User: The target is a bacterial cyclic nucleotide-binding domain-containing protein.

Target sequence: MVEIDPFLILEEEEYEDGDVILKEGTSTDWIYIILEGRVRIQKSTPKGVVSITTLGEERVVGEMAFLEKGKVPRAASAVALGYVRLGVLDHDKLTKEYDSLSPVFKKLILTLVRRLRYVTDAAVRFITKQ

Starting nanobody, numbered sequentially: QVQLVESGGGLVQAGGSLRLSCAASGSTFSIAVMGWYRQAPGKERELVAAILVRFGTTYYADSVKGRFTISRDNAKNTVYLQMNSLKPEDTAVYYCAAKRQLQTYAYWGQGTQVTVSS

This is the structural model for those sequences.
């Protein structure tokens, strides 16, 4: 939808099929854009791994942990489906832009992030009947 | 330090073509992205085209897609912008920009004027 300025991409990273790009439960807050290939978002449950969604080219990965400044562990893992190439987004520039937002816009963004976590958790419990 | 020098600007009739060049010198071995921005009088600077150095992925503004082509000569650390089917609205100062890996700070050239007459 909205194109990202390619000058926000600091580095490119390659992944092979099955590589774990982001691991559920970690406190890292790096944020990426998919340049080539597909990435599966998945969550561990007592009944095994549940696939939440699959993201393709031009989609952002890791935005929730970034917006929460790494204070909440990552809600899901991101895993490469086949060959994947990612752009590492400029964390410092994006942080400055976020920090410059009014308090009300920061609250609106965090409200959406928390609701997304809640809905995702609820959906996974539904699928696994927990 | 990275220095960027643009060339190839000038006056051209609508429908014509120009090729801009941007040569990078200095500490260039870790450049991650190079590209072109343009700025018309009274308007904000806008991205025109960019190339990611490692794998050669290219990006274009919608207004120039199909008419402009960005390319890079890795051996000379030079990026080119081939501008075809030029329109009066392409008139602007064109700036080369480059960024090193893991660096938020960008380097800018001095700019080269492109003027497209109707």

Advisor: All structures and binding outcomes here are computed predictions, not measurements.

User: In CDR1, the binder's Val33 rests against the target's Phe7. What does V33K do?

Advisor: It scores below the starting design, and the mutant cannot be placed reliably. A long, charged side chain probably suits this aromatic neighbor poorly.

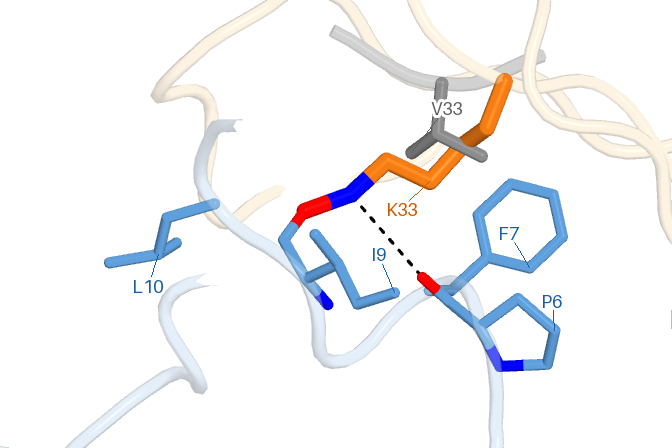
V33K near the target's Pro6, Phe7, Ile9 and Leu10, with the old side chain gray, the new one orange and target residues blue. Only one of the repeated predictions is pictured each time, with dashes for its possible hydrogen bonds; the description keeps to bonds found in a majority of the models.

User: The binder's Thr104, in CDR3, hydrogen-bonds to the target's Asp90. What about T104L?

Advisor: Predicted binding is weaker. The binding geometry is uncertain, but leucine lacks the hydroxyl for that bond, which may explain the loss.

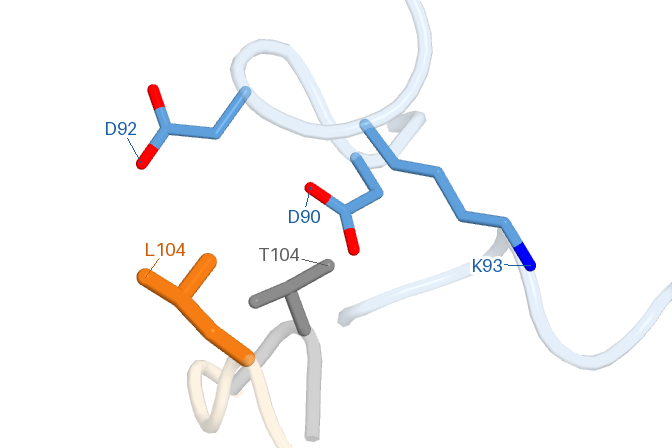
T104L beside the target's Asp90, Asp92 and Lys93.

User: And V33Y, putting a ring where valine meets the target's Phe7?

Advisor: That is a predicted loss, with no dependable arrangement to inspect. Since lysine also scores lower, space here may be limited.

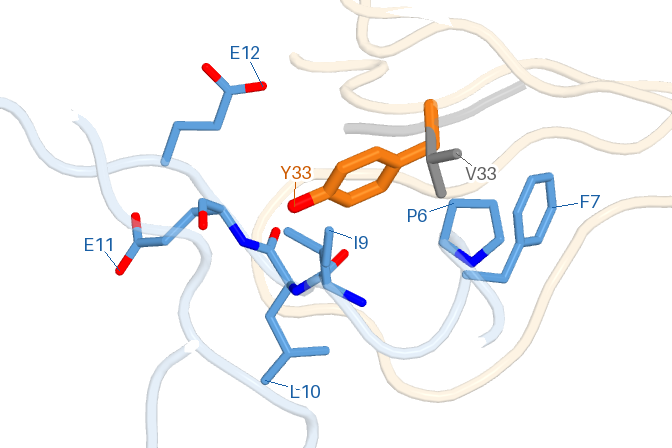
V33Y with the target's Pro6, Phe7 and Ile9 through Glu12.

User: The binder's Gln103 only grazes the target's Leu10 and Asp90. How does Q103R fare?

Advisor: It scores below the starting design. Its position on the target is unresolved, so contacts cannot say why.

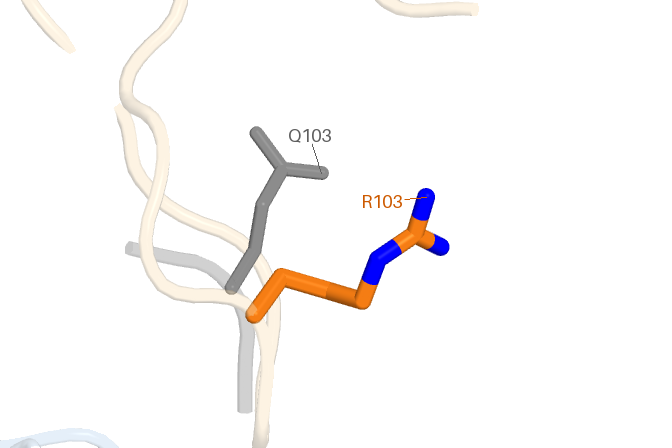
Q103R, with no target residue close enough to draw.

User: The binder's Leu102 lies against the target's Glu11 and forms a backbone-to-backbone hydrogen bond with Leu10. What happens with L102G?

Advisor: It is predicted to boost binding and becomes the current lead. Glycine gives up the side-chain contact but keeps the backbone bond, and the binder's Gln101 gains a hydrogen bond to Glu11. The loop may settle more comfortably without leucine.

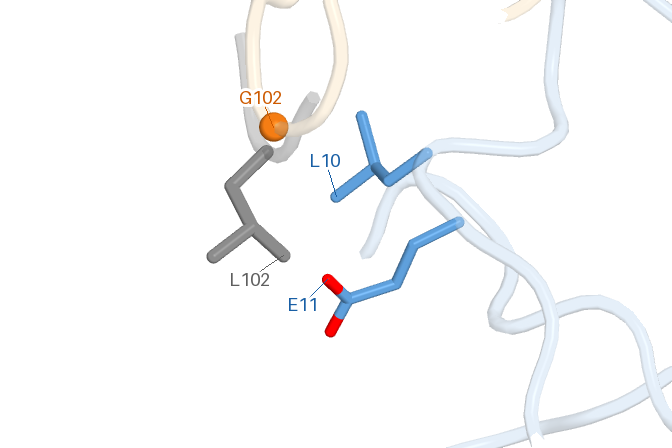
L102G beside the target's Leu10 and Glu11.

User: In this lead, the binder's Met34 skims the target's Phe7, and Thr104 now only brushes Asp90. What about M34E+T104S?

Advisor: The pair scores above the current lead and replaces it. Glu34 stays marginal, while Ser104 hydrogen-bonds to Asp90. That bond is a plausible contributor, though neither replacement is tested alone.

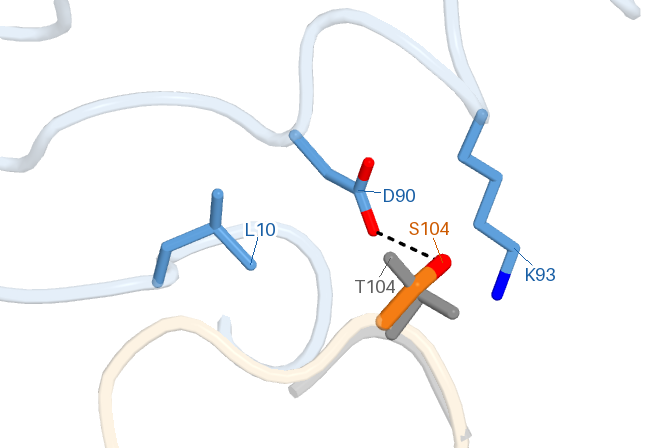
T104S with the target's Leu10, Asp90 and Lys93.

User: The binder's Gln101 touches and hydrogen-bonds to the target's Glu11, and Ala106 contacts Phe7. How about Q101L+A106P?

Advisor: Predicted binding weakens. Both new residues still touch those partners, but leucine cannot supply the hydrogen bond. Either that or proline's constraint on the backbone could be responsible.

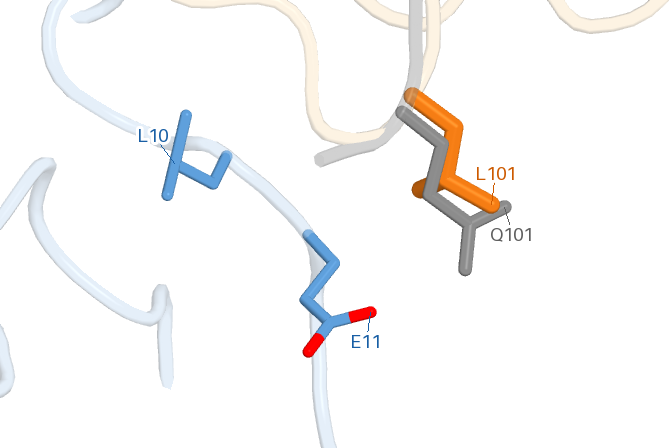
Q101L beside the target's Leu10 and Glu11.

User: The binder's Gly102 holds the target's Leu10 through its backbone. What does G102L do to the current lead?

Advisor: It gives a predicted loss. Leucine keeps the backbone bond and touches Glu11 again, and the binder's Lys99 gains a salt bridge to Asp90. These added contacts do not explain the drop.

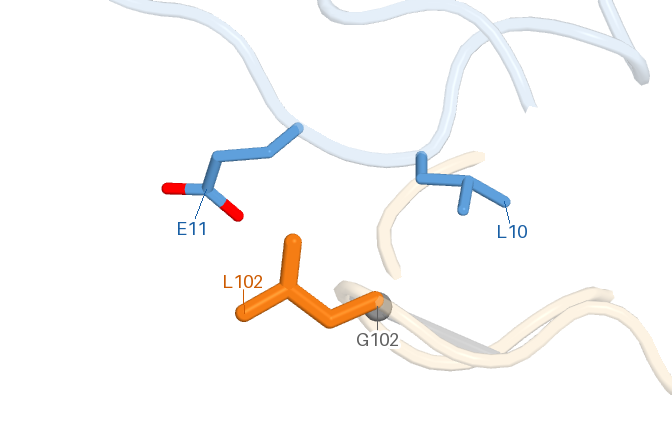
G102L with the target's Leu10 and Glu11.

User: In CDR1, the binder's Ala32 hardly reaches the target's Leu10. And A32L?

Advisor: Predicted binding is stronger, making this the current lead. Leu32 nestles against the target's Ile9, Leu10 and Glu12, and the binder's Val33 picks up Pro6. The larger nonpolar side chain likely fills spare room, outweighing the contacts that the binder's Leu52 and Phe55 lose with Glu12, and Phe55 with Glu14.

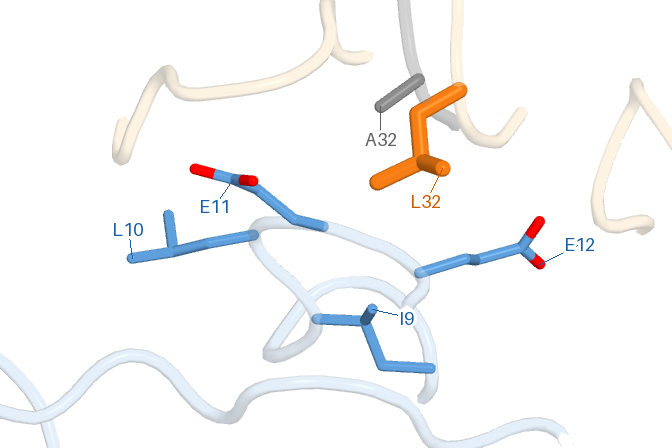
A32L against the target's Ile9, Leu10, Glu11 and Glu12.

User: With Leu32 in place, the binder's Gly102 still bonds to the backbone of the target's Leu10. What about G102L now?

Advisor: It scores about level with the current lead, which stays. Leucine keeps the bond and touches Glu11, while the binder's Lys99 loses its hydrogen bond to Phe7's backbone. Glycine's advantage seems to depend on the surrounding sequence.

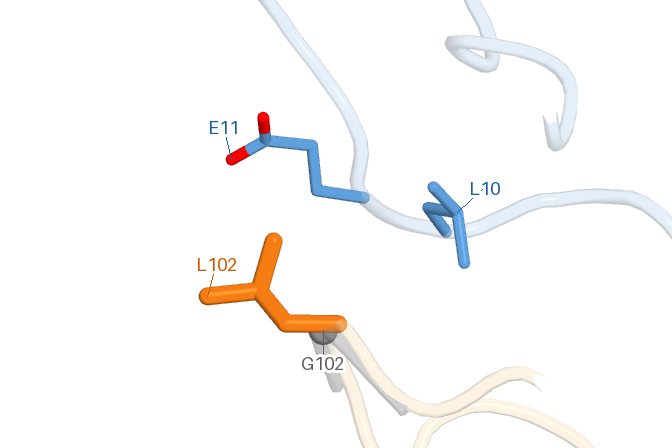
G102L next to the target's Leu10 and Glu11.

User: The binder's Ala106 sits against the target's Phe7. What does A106V change?

Advisor: Predicted binding holds steady, so alanine stays. Valine also contacts Phe7. The binder's Leu52 gains the target's Pro6 and its Thr57 reaches Met1 and Val2, but the binder's Tyr37 loses its hydrogen bond to Asp5. These shifts may cancel out.

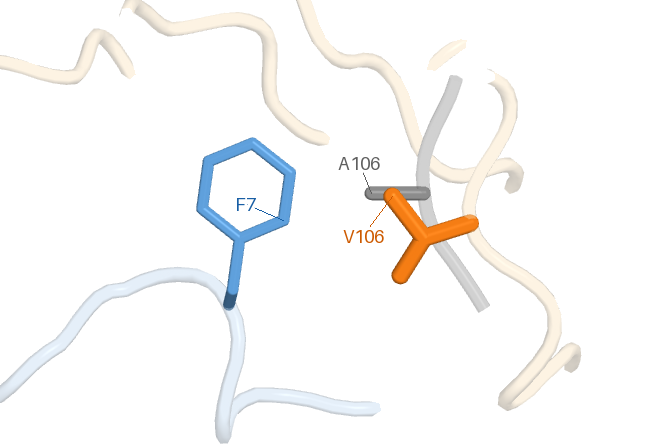
A106V beside the target's Phe7.

User: In CDR2, the binder's Leu52 contacts the target's Ile9 and Leu35. How does L52V fare?

Advisor: It scores far below the current lead. Valine only grazes those residues, Pro6 and Glu12. The binder's Leu32 loses Leu10, and its Tyr37 loses the Asp5 bond. The binder's Arg54 gains a salt bridge to Glu12 but nears the target's like-charged Arg85. Leucine's reach into this hydrophobic patch probably helps seat the whole interface.

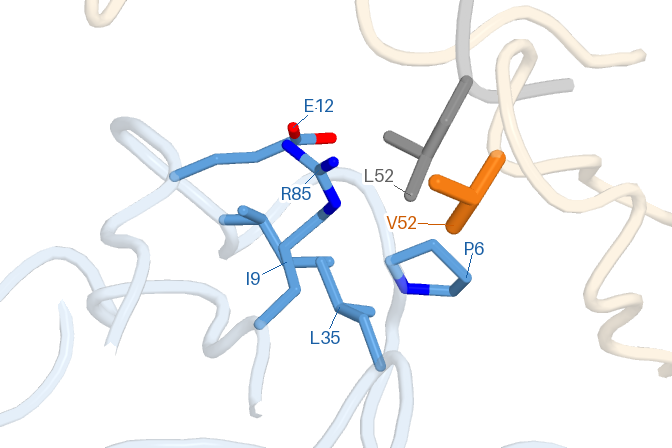
L52V among the target's Pro6, Ile9, Glu12, Leu35 and Arg85.

User: The binder's Leu32 touches the target's Ile9, Leu10 and Glu12. Its Lys99 lies against Phe7 and hydrogen-bonds to the backbones of Phe7 and Ile9. What about L32Y+K99G?

Advisor: Together they bring a large predicted loss. Tyr32 keeps Ile9 and Leu10 and bonds to Ile9's backbone, but Gly99 makes neither of lysine's bonds and scarcely meets Phe7. The binder's Ala50 also loses Phe7, and its Leu52 loses Ile9. Removing lysine is a likely cause, although tyrosine's bulk could contribute.

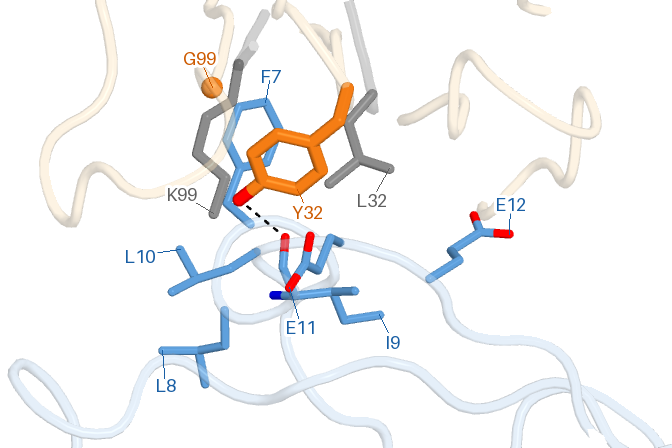
L32Y+K99G along the target's Phe7 through Glu12.

User: In CDR2, the binder's Phe55 leans on the target's Arg85, and Tyr59 on Pro6. And F55Q+Y59W?

Advisor: This mutant is predicted to diminish binding. Gln55 touches the target's Leu35 and Arg85, and Trp59 covers Val2, Asp5 and Pro6. However, the binder's Leu32 loses Leu10, its Ala106 loses Phe7, and its Tyr37 loses the Asp5 bond. The pair may shift the binder at the expense of central contacts.

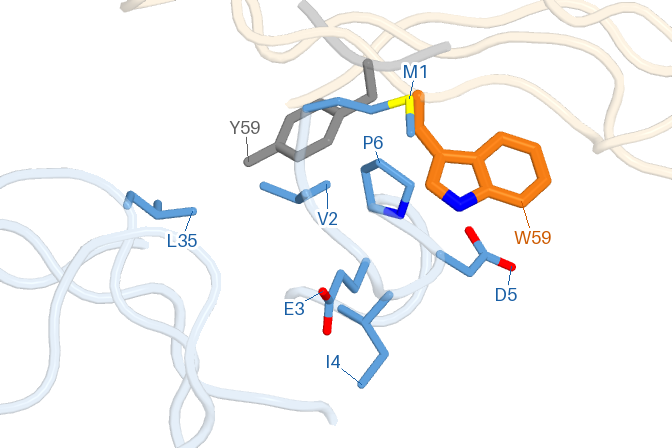
Y59W near the target's Met1 through Pro6 and Leu35.

User: The binder's Arg54 forms a salt bridge with the target's Glu14. What does R54K do?

Advisor: Predicted binding is essentially unchanged, and arginine stays. Lysine makes the same bridge, suggesting that either positive side chain serves.

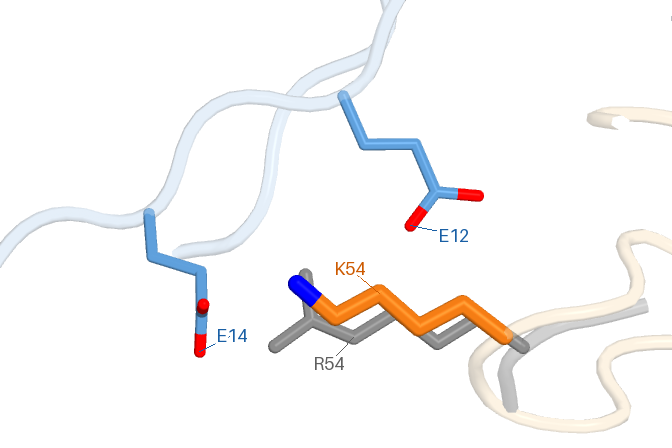
R54K near the target's Glu12 and Glu14.

User: The binder's Gln103 brushes the target's Leu10, and Ser104 hydrogen-bonds to Asp90. What about Q103F+S104R?

Advisor: It scores below the current lead. Phe103 remains peripheral, while Arg104 touches the target's Leu10 and forms salt bridges with Asp90 and Asp92. Those favorable-looking contacts leave the loss unexplained, and either replacement could be responsible.

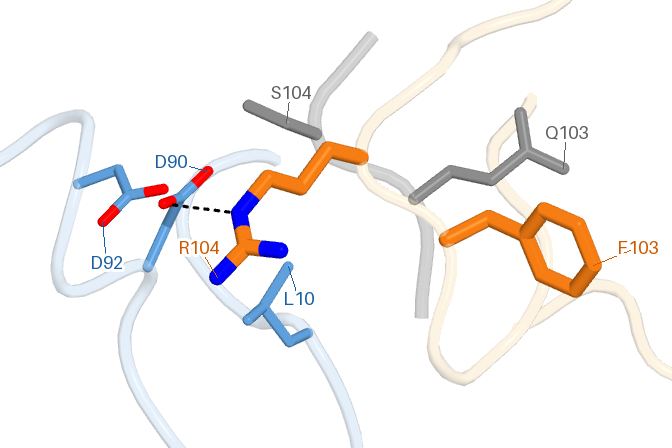
Q103F+S104R with the target's Leu10, Asp90 and Asp92.

User: Which design comes out best?

Advisor: The one carrying A32L+M34E+L102G+T104S. It scores far above the start, with moderate confidence in its predicted interface.

Final sequence: QVQLVESGGGLVQAGGSLRLSCAASGSTFSILVEGWYRQAPGKERELVAAILVRFGTTYYADSVKGRFTISRDNAKNTVYLQMNSLKPEDTAVYYCAAKRQGQSYAYWGQGTQVTVSS

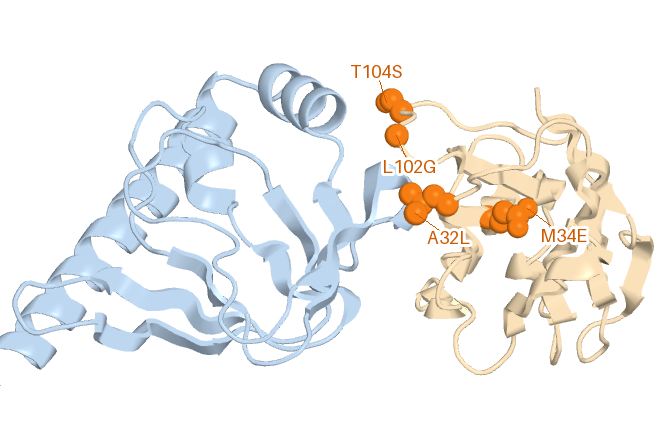
The whole final complex, target pale blue and binder pale orange, with side chains that differ from the start as orange spheres.

User: What does this target want from a binder?

Advisor: The predictions favor a close nonpolar fit around the target's Pro6, Phe7, Ile9 and Leu35. The binder's Val33, Tyr37, Leu47, Ala50, Ala97 and Ala106 surround Phe7, and Tyr59 covers Pro6. Leucines at binder positions 32 and 52 flank Ile9, where shorter side chains score lower.

Polar contacts complete the modelled fit. The binder's Lys99 and Gly102 hydrogen-bond to the target's backbone at Phe7, Ile9 and Leu10, with glycine matching or beating leucine at 102. A small hydroxyl side chain at 104 suits the target's Asp90, and arginine or lysine at 54 suits Glu14. The binder's Tyr37 and Thr57 bond to Asp5 and Arg85, respectively.

The predictions argue against lysine or tyrosine at binder position 33, valine at 52, arginine at 103 and leucine at 104. Removing Lys99 also looks risky, though it is only tested in a pair. Extra contacts or salt bridges alone do not ensure stronger predicted binding.